# Shaping an antibody interface against TonB

A tryptophan on one helix of the energy transducer TonB, from Comamonadaceae, marks the site examined here. It belongs to a largely nonpolar surface shared with another helix and bordered by a basic loop.

Target sequence: MVAAPSAAETPQDYKQDAARHLYAAYAPLVRKGKLEPLLYGVAIVETELDVDGKVLGVQILRPPAAPEVGPWIVRMIQAASPLPAPARMGPGRFTEIWLVERAGTFQLDTLSEGQN

Starting antibody Fv: VH: QVQLTESGPGLVAPSQSLSITCTVSGFSLTDDAVHWVRQPPGKGLEWLVVIEDDGDTYYNSALKSRLSISKDNSKSQVFLKMNSLQTDDTAMYYCARDITMDYWGQGTTLTVSS VL: DIELTQSPATLSVTPGDSVSLSCRASQSVLILVHWYQQKSHESPRLLIKYGWKLESGIPSRFSGSGSGTDFTLSINSVETEDFGMYFCQQIITFSRTFGGGTKLEIK

Structure prediction before any mutation:
């Protein structure tokens, strides 16, 4: 799936477009509603993009307790490349918090509906 | 310990309806999805339907007009109904847990025959 | 719906051989492919999640690779208990489609 370029001018607005792209790409895995009380993994993830939205790199800045969650997130982001082209913001990096449940469902903090 | 157990009528005449139950233990239906999958004798697996923890349902598009799924969270039971049975609906019917289908029941055989 | 084409339909091997089973999707499924083994008269068993991740309790001779449209299940040095059916499944859509299966049989 190729997303339309992002009209976002700031990293804060851009990460919303990226999050919506990931939700569209991985719709069956997106947790609807509130997250479970005990998450399987919480990771802070930095993604680097070129001018066209191609993913150049993914770094786990804060690793989750469950060791398989980080590699899984990296593969999920890489496979969803390209993200929306950062047409106004330009190439660069943005961060996102991934909130992962035991079954492999997730929310992104930018679009999170909270926790029970 | 996670278990899923299917129970059903075994033999049904053509044009009748199938009603089968998946009884689960070791997890709550409010926490995990349950899927139905069938396998005709000597053939592959065909995904039928899922009921998610929140009650949302998604159906195999080719069979959607004949299928319905429901559950009773307090009884730990998931119910599959299929209408207008034909002989090619003869299959083993399985229920399985979660998006990864990590646990499967033993299956229950449905034979559709006059 | 997304079609998954598994090949070959049947693979005849001698124990000790190494093999690769193919699953090709009609459109990108990203990394969202699971692999299952089904032995005669048994329920399917989850082997590989998300194209690559070995399920707990599955022997390390099994591995998975691929993303997008082309996925491979590899068995390094087939053992006698490995004979049976192998199915891939995509989970990128709510219709969780299975491939047609590959039968792994003794030569």
């Amino acid at each position: 799936m190729v997303a339309a370029p992002s009209a976002a001018e700031t990293p804060q607005d851009y990460k919303q477009d990226a999050a919506r792209h990931l939700y569209a790409a991985y719709a069956p895995l997106v947790r609807k509603g509130k997250l479970e009380p005990l998450l399987y993994g919480v990771a802070i993830v930095e993604t680097e993009l070129d001018v066209d939205g191609k993913v150049l790199g993914v770094q786990i800045l804060r690793p989750p307790a469950a060791p398989e969650v980080g590699p899984w997130i990296v593969r999920m982001i890489q496979a969803a490349s390209p993200l929306p082209a950062p047409a106004r913001m330009g190439p660069g990096r943005f961060t996102e918090i991934w909130l992962v449940e035991r079954a492999g469902t997730f929310q992104l903090d930018t679009l999170s509906e909270g926790q029970n | 310990q996670v278990q899923l157990t299917e129970s059903g009528p075994g033999l049904v005449a053509p044009s009748q309806s199938l009603s089968i139950t998946c009884t689960v233990s070791g997890f709550s239906l409010t926490d995990d999805a349950v899927h139905w999958v069938r396998q005709p004798p000597g053939k592959g697996l065909e995904w039928l339907v899922v009921i998610e923890d929140d009650g949302d349902t998604y159906y195999n598009s080719a069979l959607k007009s004949r299928l319905s799924i429901s559950k009773d969270n307090s009884k730990s039971q998931v119910f599959l109904k299929m209408n207008s049975l034909q002989t090619d609906d003869t299959a083993m019917y399985y229920c399985a847990r979660d998006i990864t289908m990590d646990y499967w029941g033993q299956g229950t055989t449905l034979t559709v025959s006059s | 719906d997304i079609e998954l084409t598994q090949s070959p339909a049947t693979l005849s091997v001698t124990p000790g051989d190494s093999v690769s089973l193919s699953c090709r999707a009609s459109q990108s499924v990203l990394i969202l492919v699971h692999w299952y083994q089904q032995k005669s008269h048994e329920s399917p068993r989850l082997l590989i999640k998300y194209g690559w991740k070995l399920e707990s309790g599955i022997p390390s001779r099994f591995s998975g690779s691929g993303s997008g449209t082309d996925f491979t299940l590899s068995i390094n040095s087939v053992e006698t208990e490995d004979f049976g059916m192998y199915f891939c499944q995509q989970i990128i859509t709510f219709s969780r489609t299975f491939g047609g299966g590959t039968k792994l049989e003794i030569k």

Residues are numbered sequentially along each chain; the binder's carry VH or VL, and all others are TonB's. Every structure and outcome below comes from computation, and none from an assay.

## The helical face and its rim

The first design changes VL Trp52 to Phe and VL Phe94 to Arg, which makes it bind worse in the prediction. The smaller ring still meets TonB Pro71, Trp72 and Arg75, but the arginine only grazes Ala27 and Pro28, where VL Phe94 rests. A charge may suit that nonpolar spot poorly, though either substitution could be responsible.

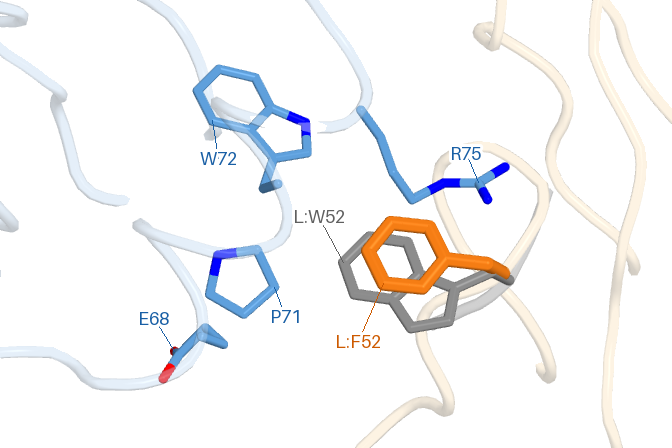
VL Trp52 (gray) to Phe (orange), beside TonB Glu68, Pro71, Trp72 and Arg75 (blue). The close-ups each come from a single predicted structure, whose polar contacts are dashed; some don't hold up in repeat predictions, and the text doesn't count them.

The binder with VH Tyr58 to Trp, VL Leu30 to Met and VL Arg96 to Trp is predicted to fall far short of the starting design. Originally, VH Tyr58 hydrogen-bonds to Lys32, VL Leu30 lies against Ala25, Tyr26 and Ala79, and VL Arg96 brushes Pro28. The variant cannot be placed reliably, so its contacts are unknown.

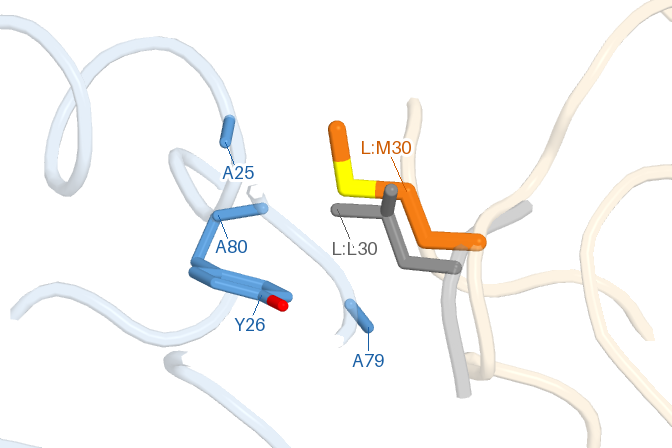
VL Leu30 to Met, beside TonB Ala25, Tyr26, Ala79 and Ala80.

Changing VH Asp53 to Glu and VL Ile31 to Arg gives a large computed regression. The aspartate forms a salt bridge with Arg31, and the isoleucine sits against Arg75 and Met76. An arginine near TonB Arg75 could be repelled, but no dependable structure supports this inference.

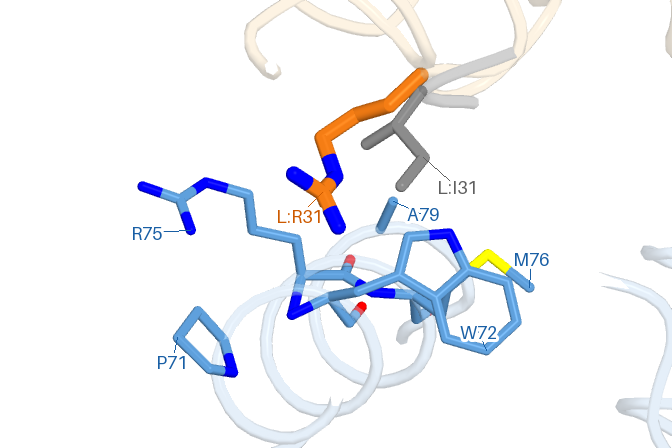
VL Ile31 to Arg, laid onto the earlier design's pose near TonB Trp72, Arg75 and Met76.

Next to the best design so far, the variant with VH Thr100 to Val and VL Trp52 to Met is expected to bind far worse. The threonine scarcely reaches Ala103, whereas the tryptophan covers Pro71, Trp72 and Arg75. Losing that broad ring is a plausible cause, although the new arrangement is uncertain.

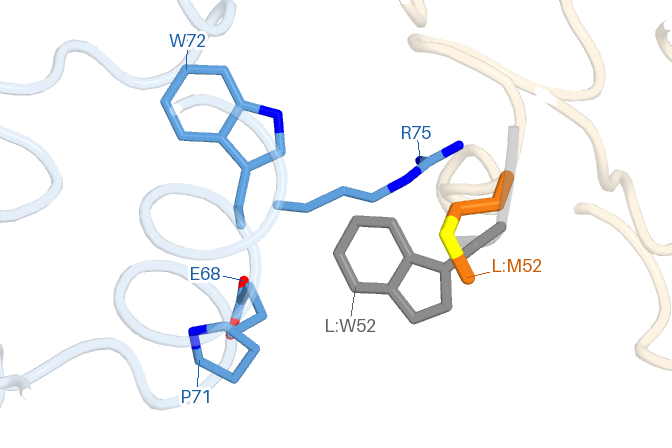
VL Trp52 to Met, beside TonB Pro71, Trp72 and Arg75.

When VL Trp52 to Glu, VL Ile91 to Phe and VL Ile92 to Tyr are introduced, predicted binding declines. The glutamate forms a salt bridge with Arg75 but gives up Pro71 and Trp72. VL Phe91 turns a light touch on Leu29 into packing, while VL Leu32 loses that residue and VL Tyr92 stays peripheral. Even with new backbone hydrogen bonds to Arg75, the polar gains apparently do not repay the lost packing.

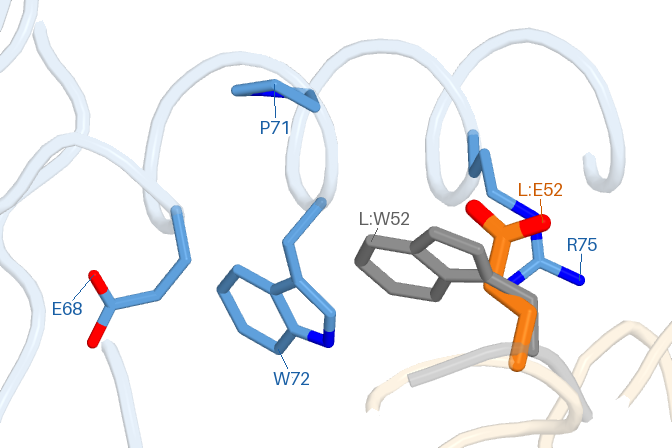
VL Trp52 to Glu, beside TonB Glu68, Pro71, Trp72 and Arg75.

Substituting VH Tyr58 to Lys, VL Ile92 to Val and VL Arg96 to His makes modelled binding far worse. Both original VL residues only skim Pro28, while the tyrosine hydrogen-bonds to Lys32. A lysine there could set like charges together, but the complex is too uncertain to tell.

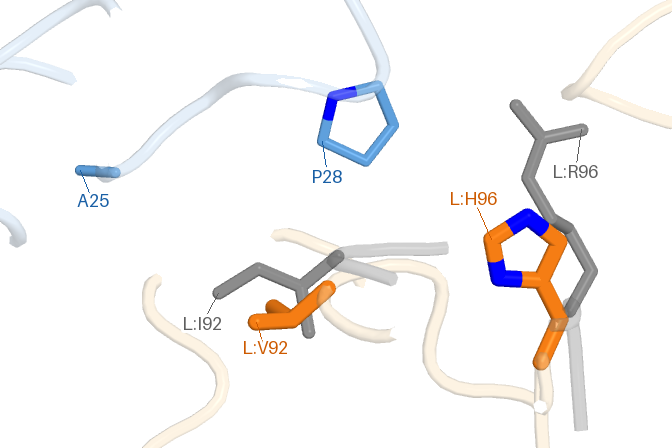
VL Ile92 to Val and VL Arg96 to His, near TonB Ala25 and Pro28.

The binder with VL Ile31 to Val and VL Trp52 to Met is predicted to underperform the best design so far by a wide margin. Both new side chains keep Arg75, but the valine loses Met76 and the methionine loses Pro71 and Trp72. Smaller residues seem unable to cover this helix, and added packing elsewhere, on Pro28 and Leu29, does not compensate.

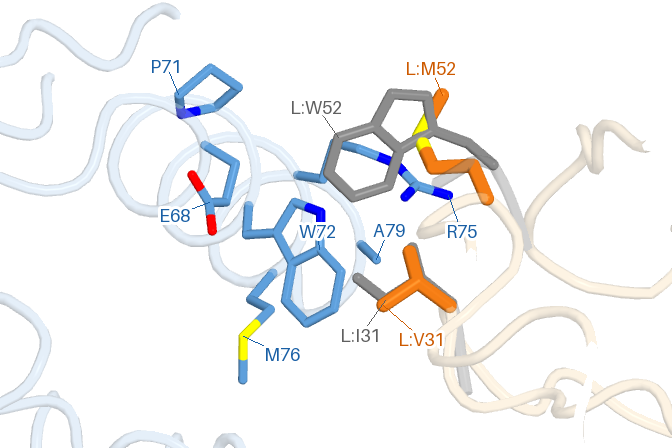
VL Ile31 to Val and VL Trp52 to Met, with TonB Pro71, Trp72, Arg75 and Met76.

## The basic loop and the surface around Leu29

Pairing VH Asp54 to Glu with VL Arg96 to Ala brings a steep regression in computed binding. The aspartate forms a salt bridge with Lys32, and the arginine lies at the edge of Pro28. Glutamate keeps the charge, so its extra length or the loss of the arginine may matter; without a trustworthy structure, the cause stays open.

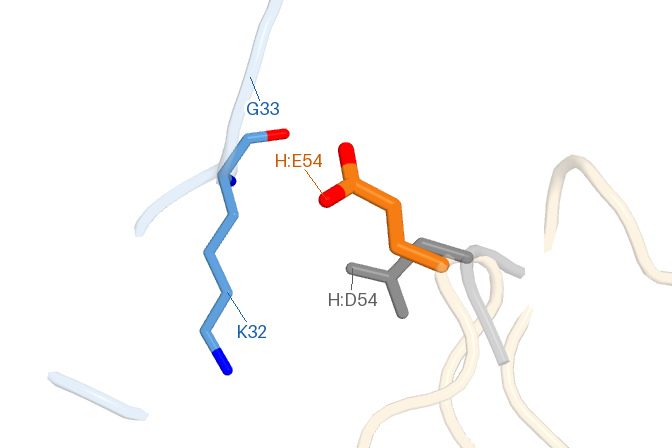
VH Asp54 to Glu, beside TonB Lys32 and Gly33.

Compared with the best design so far, the variant with VL Tyr50 to Glu and VL Ile91 to Val is expected to bind much worse. The tyrosine's packing against Trp72 gives way to a salt bridge with Arg75, the valine no longer reaches Leu29, and VL Trp52 loses Pro71. Again, charge pairing appears a poor exchange for aromatic contact.

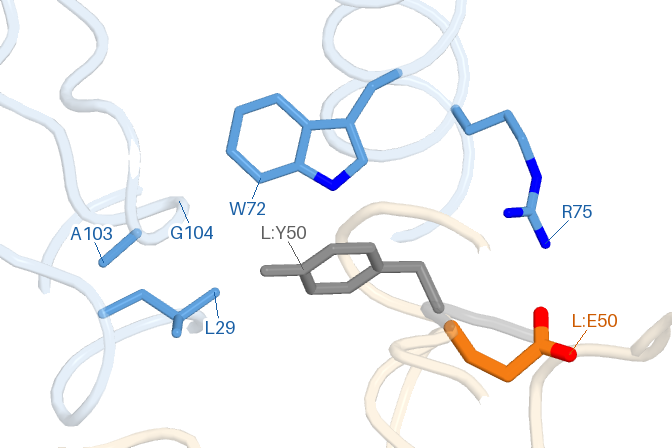
VL Tyr50 to Glu, with TonB Leu29, Trp72 and Arg75.

When VH Glu52 to Gln, VL Leu32 to Tyr and VL Tyr50 to Phe are introduced, predicted binding declines sharply. These remove a charge paired with Lys32, enlarge a residue fitted against Tyr26 and Leu29, and strip the hydroxyl from a ring on Trp72. No reliable placement emerges to show which matters.

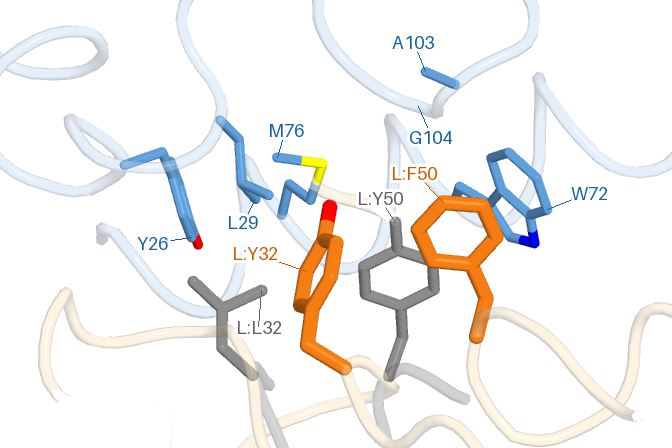
VL Leu32 to Tyr and VL Tyr50 to Phe, with TonB Tyr26, Leu29 and Trp72.

Changing VL Leu32 to Val and VL Phe94 to Met makes the modelled binder worse. The valine retains Tyr26 and Leu29, but the methionine holds Pro28 without Ala27. VL Tyr50 and VL Ile91 gain packing on Leu29 while VL Trp52 loses Pro71 and VH Asp98 loses Ala103, suggesting a less favorable seating.

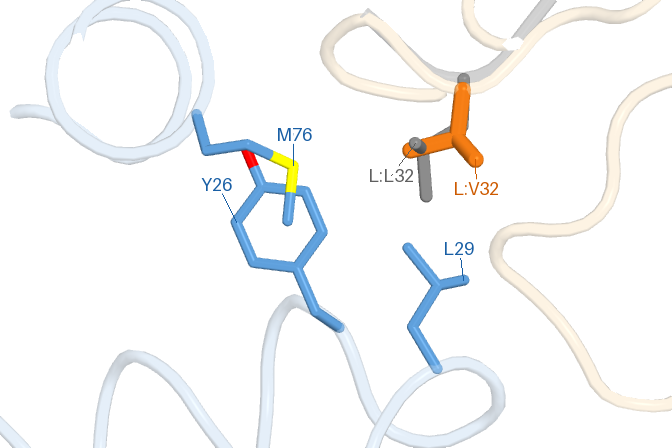
VL Leu32 to Val, beside TonB Tyr26, Leu29 and Met76.

## The margins of the nonpolar surface

The binder with VH Glu52 to Trp, VH Ile99 to Leu and VL Ile92 to Lys is predicted to outbind the starting design. VH Leu99 keeps Leu29 and adds Gly104, and VL Lys92 replaces a glancing contact with a hydrogen bond to the Ala25 backbone. VH Trp52 surrenders the Lys32 salt bridge and merely brushes Pro28. The gains may outweigh that loss, though no substitution is tested alone. All three are carried forward.

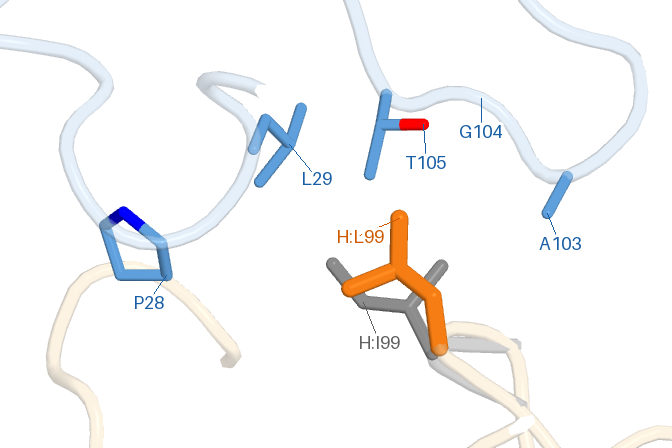
VH Ile99 to Leu, with TonB Pro28, Leu29 and Gly104.

On this background, VL Tyr50 to Trp, VL Lys92 to Thr and VL Phe94 to Leu produce a large predicted regression. The replaced residues engage Trp72, the Ala25 backbone, and Ala27 with Pro28, respectively. Threonine may be too short for the hydrogen bond, but the variant's position is unresolved.

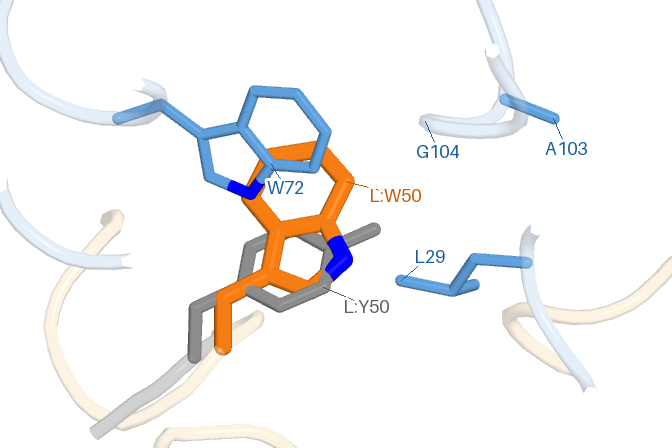
VL Tyr50 to Trp, with TonB Leu29, Trp72, Ala103 and Gly104.

Next to the best design so far, the variant with VL Lys53 to Met and VL Ile91 to Leu is expected to bind better. The methionine keeps the lysine's contact with Glu68 and also reaches Trp72, while the leucine, like the isoleucine, only skims Pro28 and Leu29. Fuller nonpolar cover of Trp72 is a plausible explanation, though the effects are not separated. Both substitutions are kept.

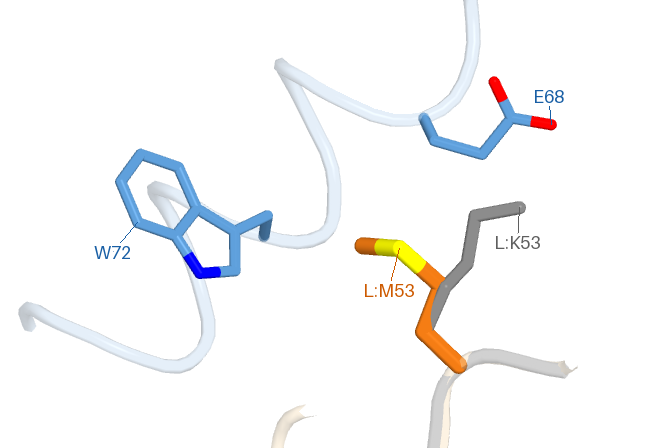
VL Lys53 to Met, beside TonB Glu68 and Trp72.

When VL Leu30 to Met, VL Ile31 to Thr and VL Thr93 to Ser are added, computed binding drops steeply. The methionine preserves the leucine's partners, and the serine remains marginal at Pro28. VL Thr31, however, hardly meets Arg75 and Met76, and VL Lys92 loses its hydrogen bond. As with valine, a shorter residue at VL position 31 may leave the helix poorly covered.

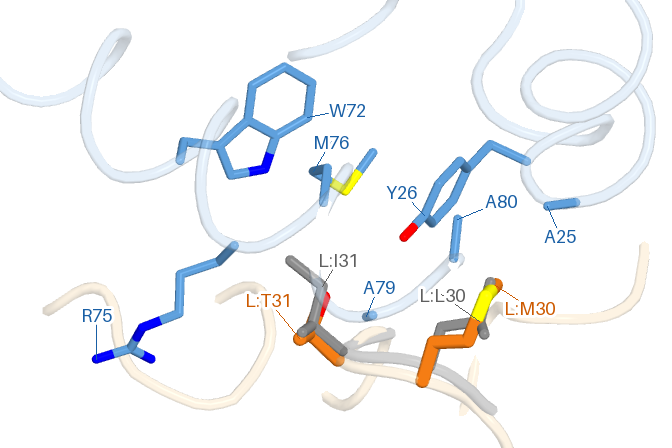
VL Leu30 to Met and VL Ile31 to Thr, with TonB Ala25, Tyr26, Arg75, Met76 and Ala79.

## The interface as a whole

The best design overall carries VH Glu52 to Trp, VH Ile99 to Leu, VL Lys53 to Met, VL Ile91 to Leu and VL Ile92 to Lys. Its interface is modelled with confidence, and it is predicted to bind far better than the start.

Final sequence: VH: QVQLTESGPGLVAPSQSLSITCTVSGFSLTDDAVHWVRQPPGKGLEWLVVIWDDGDTYYNSALKSRLSISKDNSKSQVFLKMNSLQTDDTAMYYCARDLTMDYWGQGTTLTVSS VL: DIELTQSPATLSVTPGDSVSLSCRASQSVLILVHWYQQKSHESPRLLIKYGWMLESGIPSRFSGSGSGTDFTLSINSVETEDFGMYFCQQLKTFSRTFGGGTKLEIK

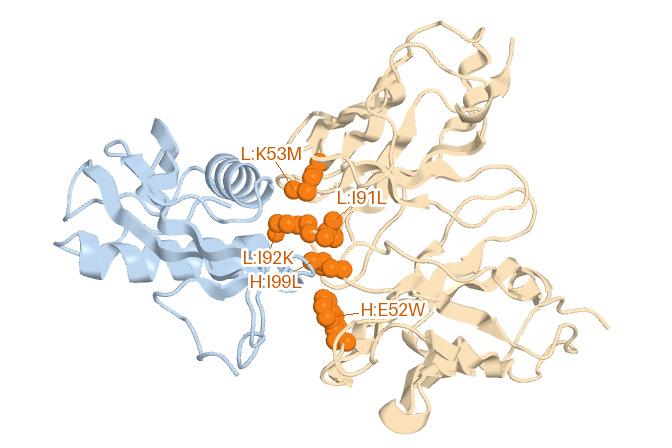
The final complex, with TonB in pale blue, the binder in pale orange and the substituted side chains as orange spheres.

The predictions favor broad nonpolar cover of TonB Trp72 and its neighbors, by aromatic VL Tyr50 and VL Trp52 alongside VL Met53. Aliphatic VL Leu30, VL Ile31, VL Leu32 and VH Leu99 suit the surface around Tyr26, Leu29 and Met76, with the ring of VL Phe94 over Ala27 and Pro28. Among polar contacts, VL Lys92 reaches the Ala25 backbone, and acidic VH Asp53 and VH Asp56 pair with Arg31 and Lys32; the other initial bonds to Lys32 do not persist.

The predictions disfavor trading the VL aromatics for salt bridges to Arg75, shortening VL Ile31, and placing positive charge beside TonB's basic residues. Every design replacing VL Arg96 also fares far worse, which its slight contact does not explain. Because substitutions always come in groups, each of these preferences remains an inference.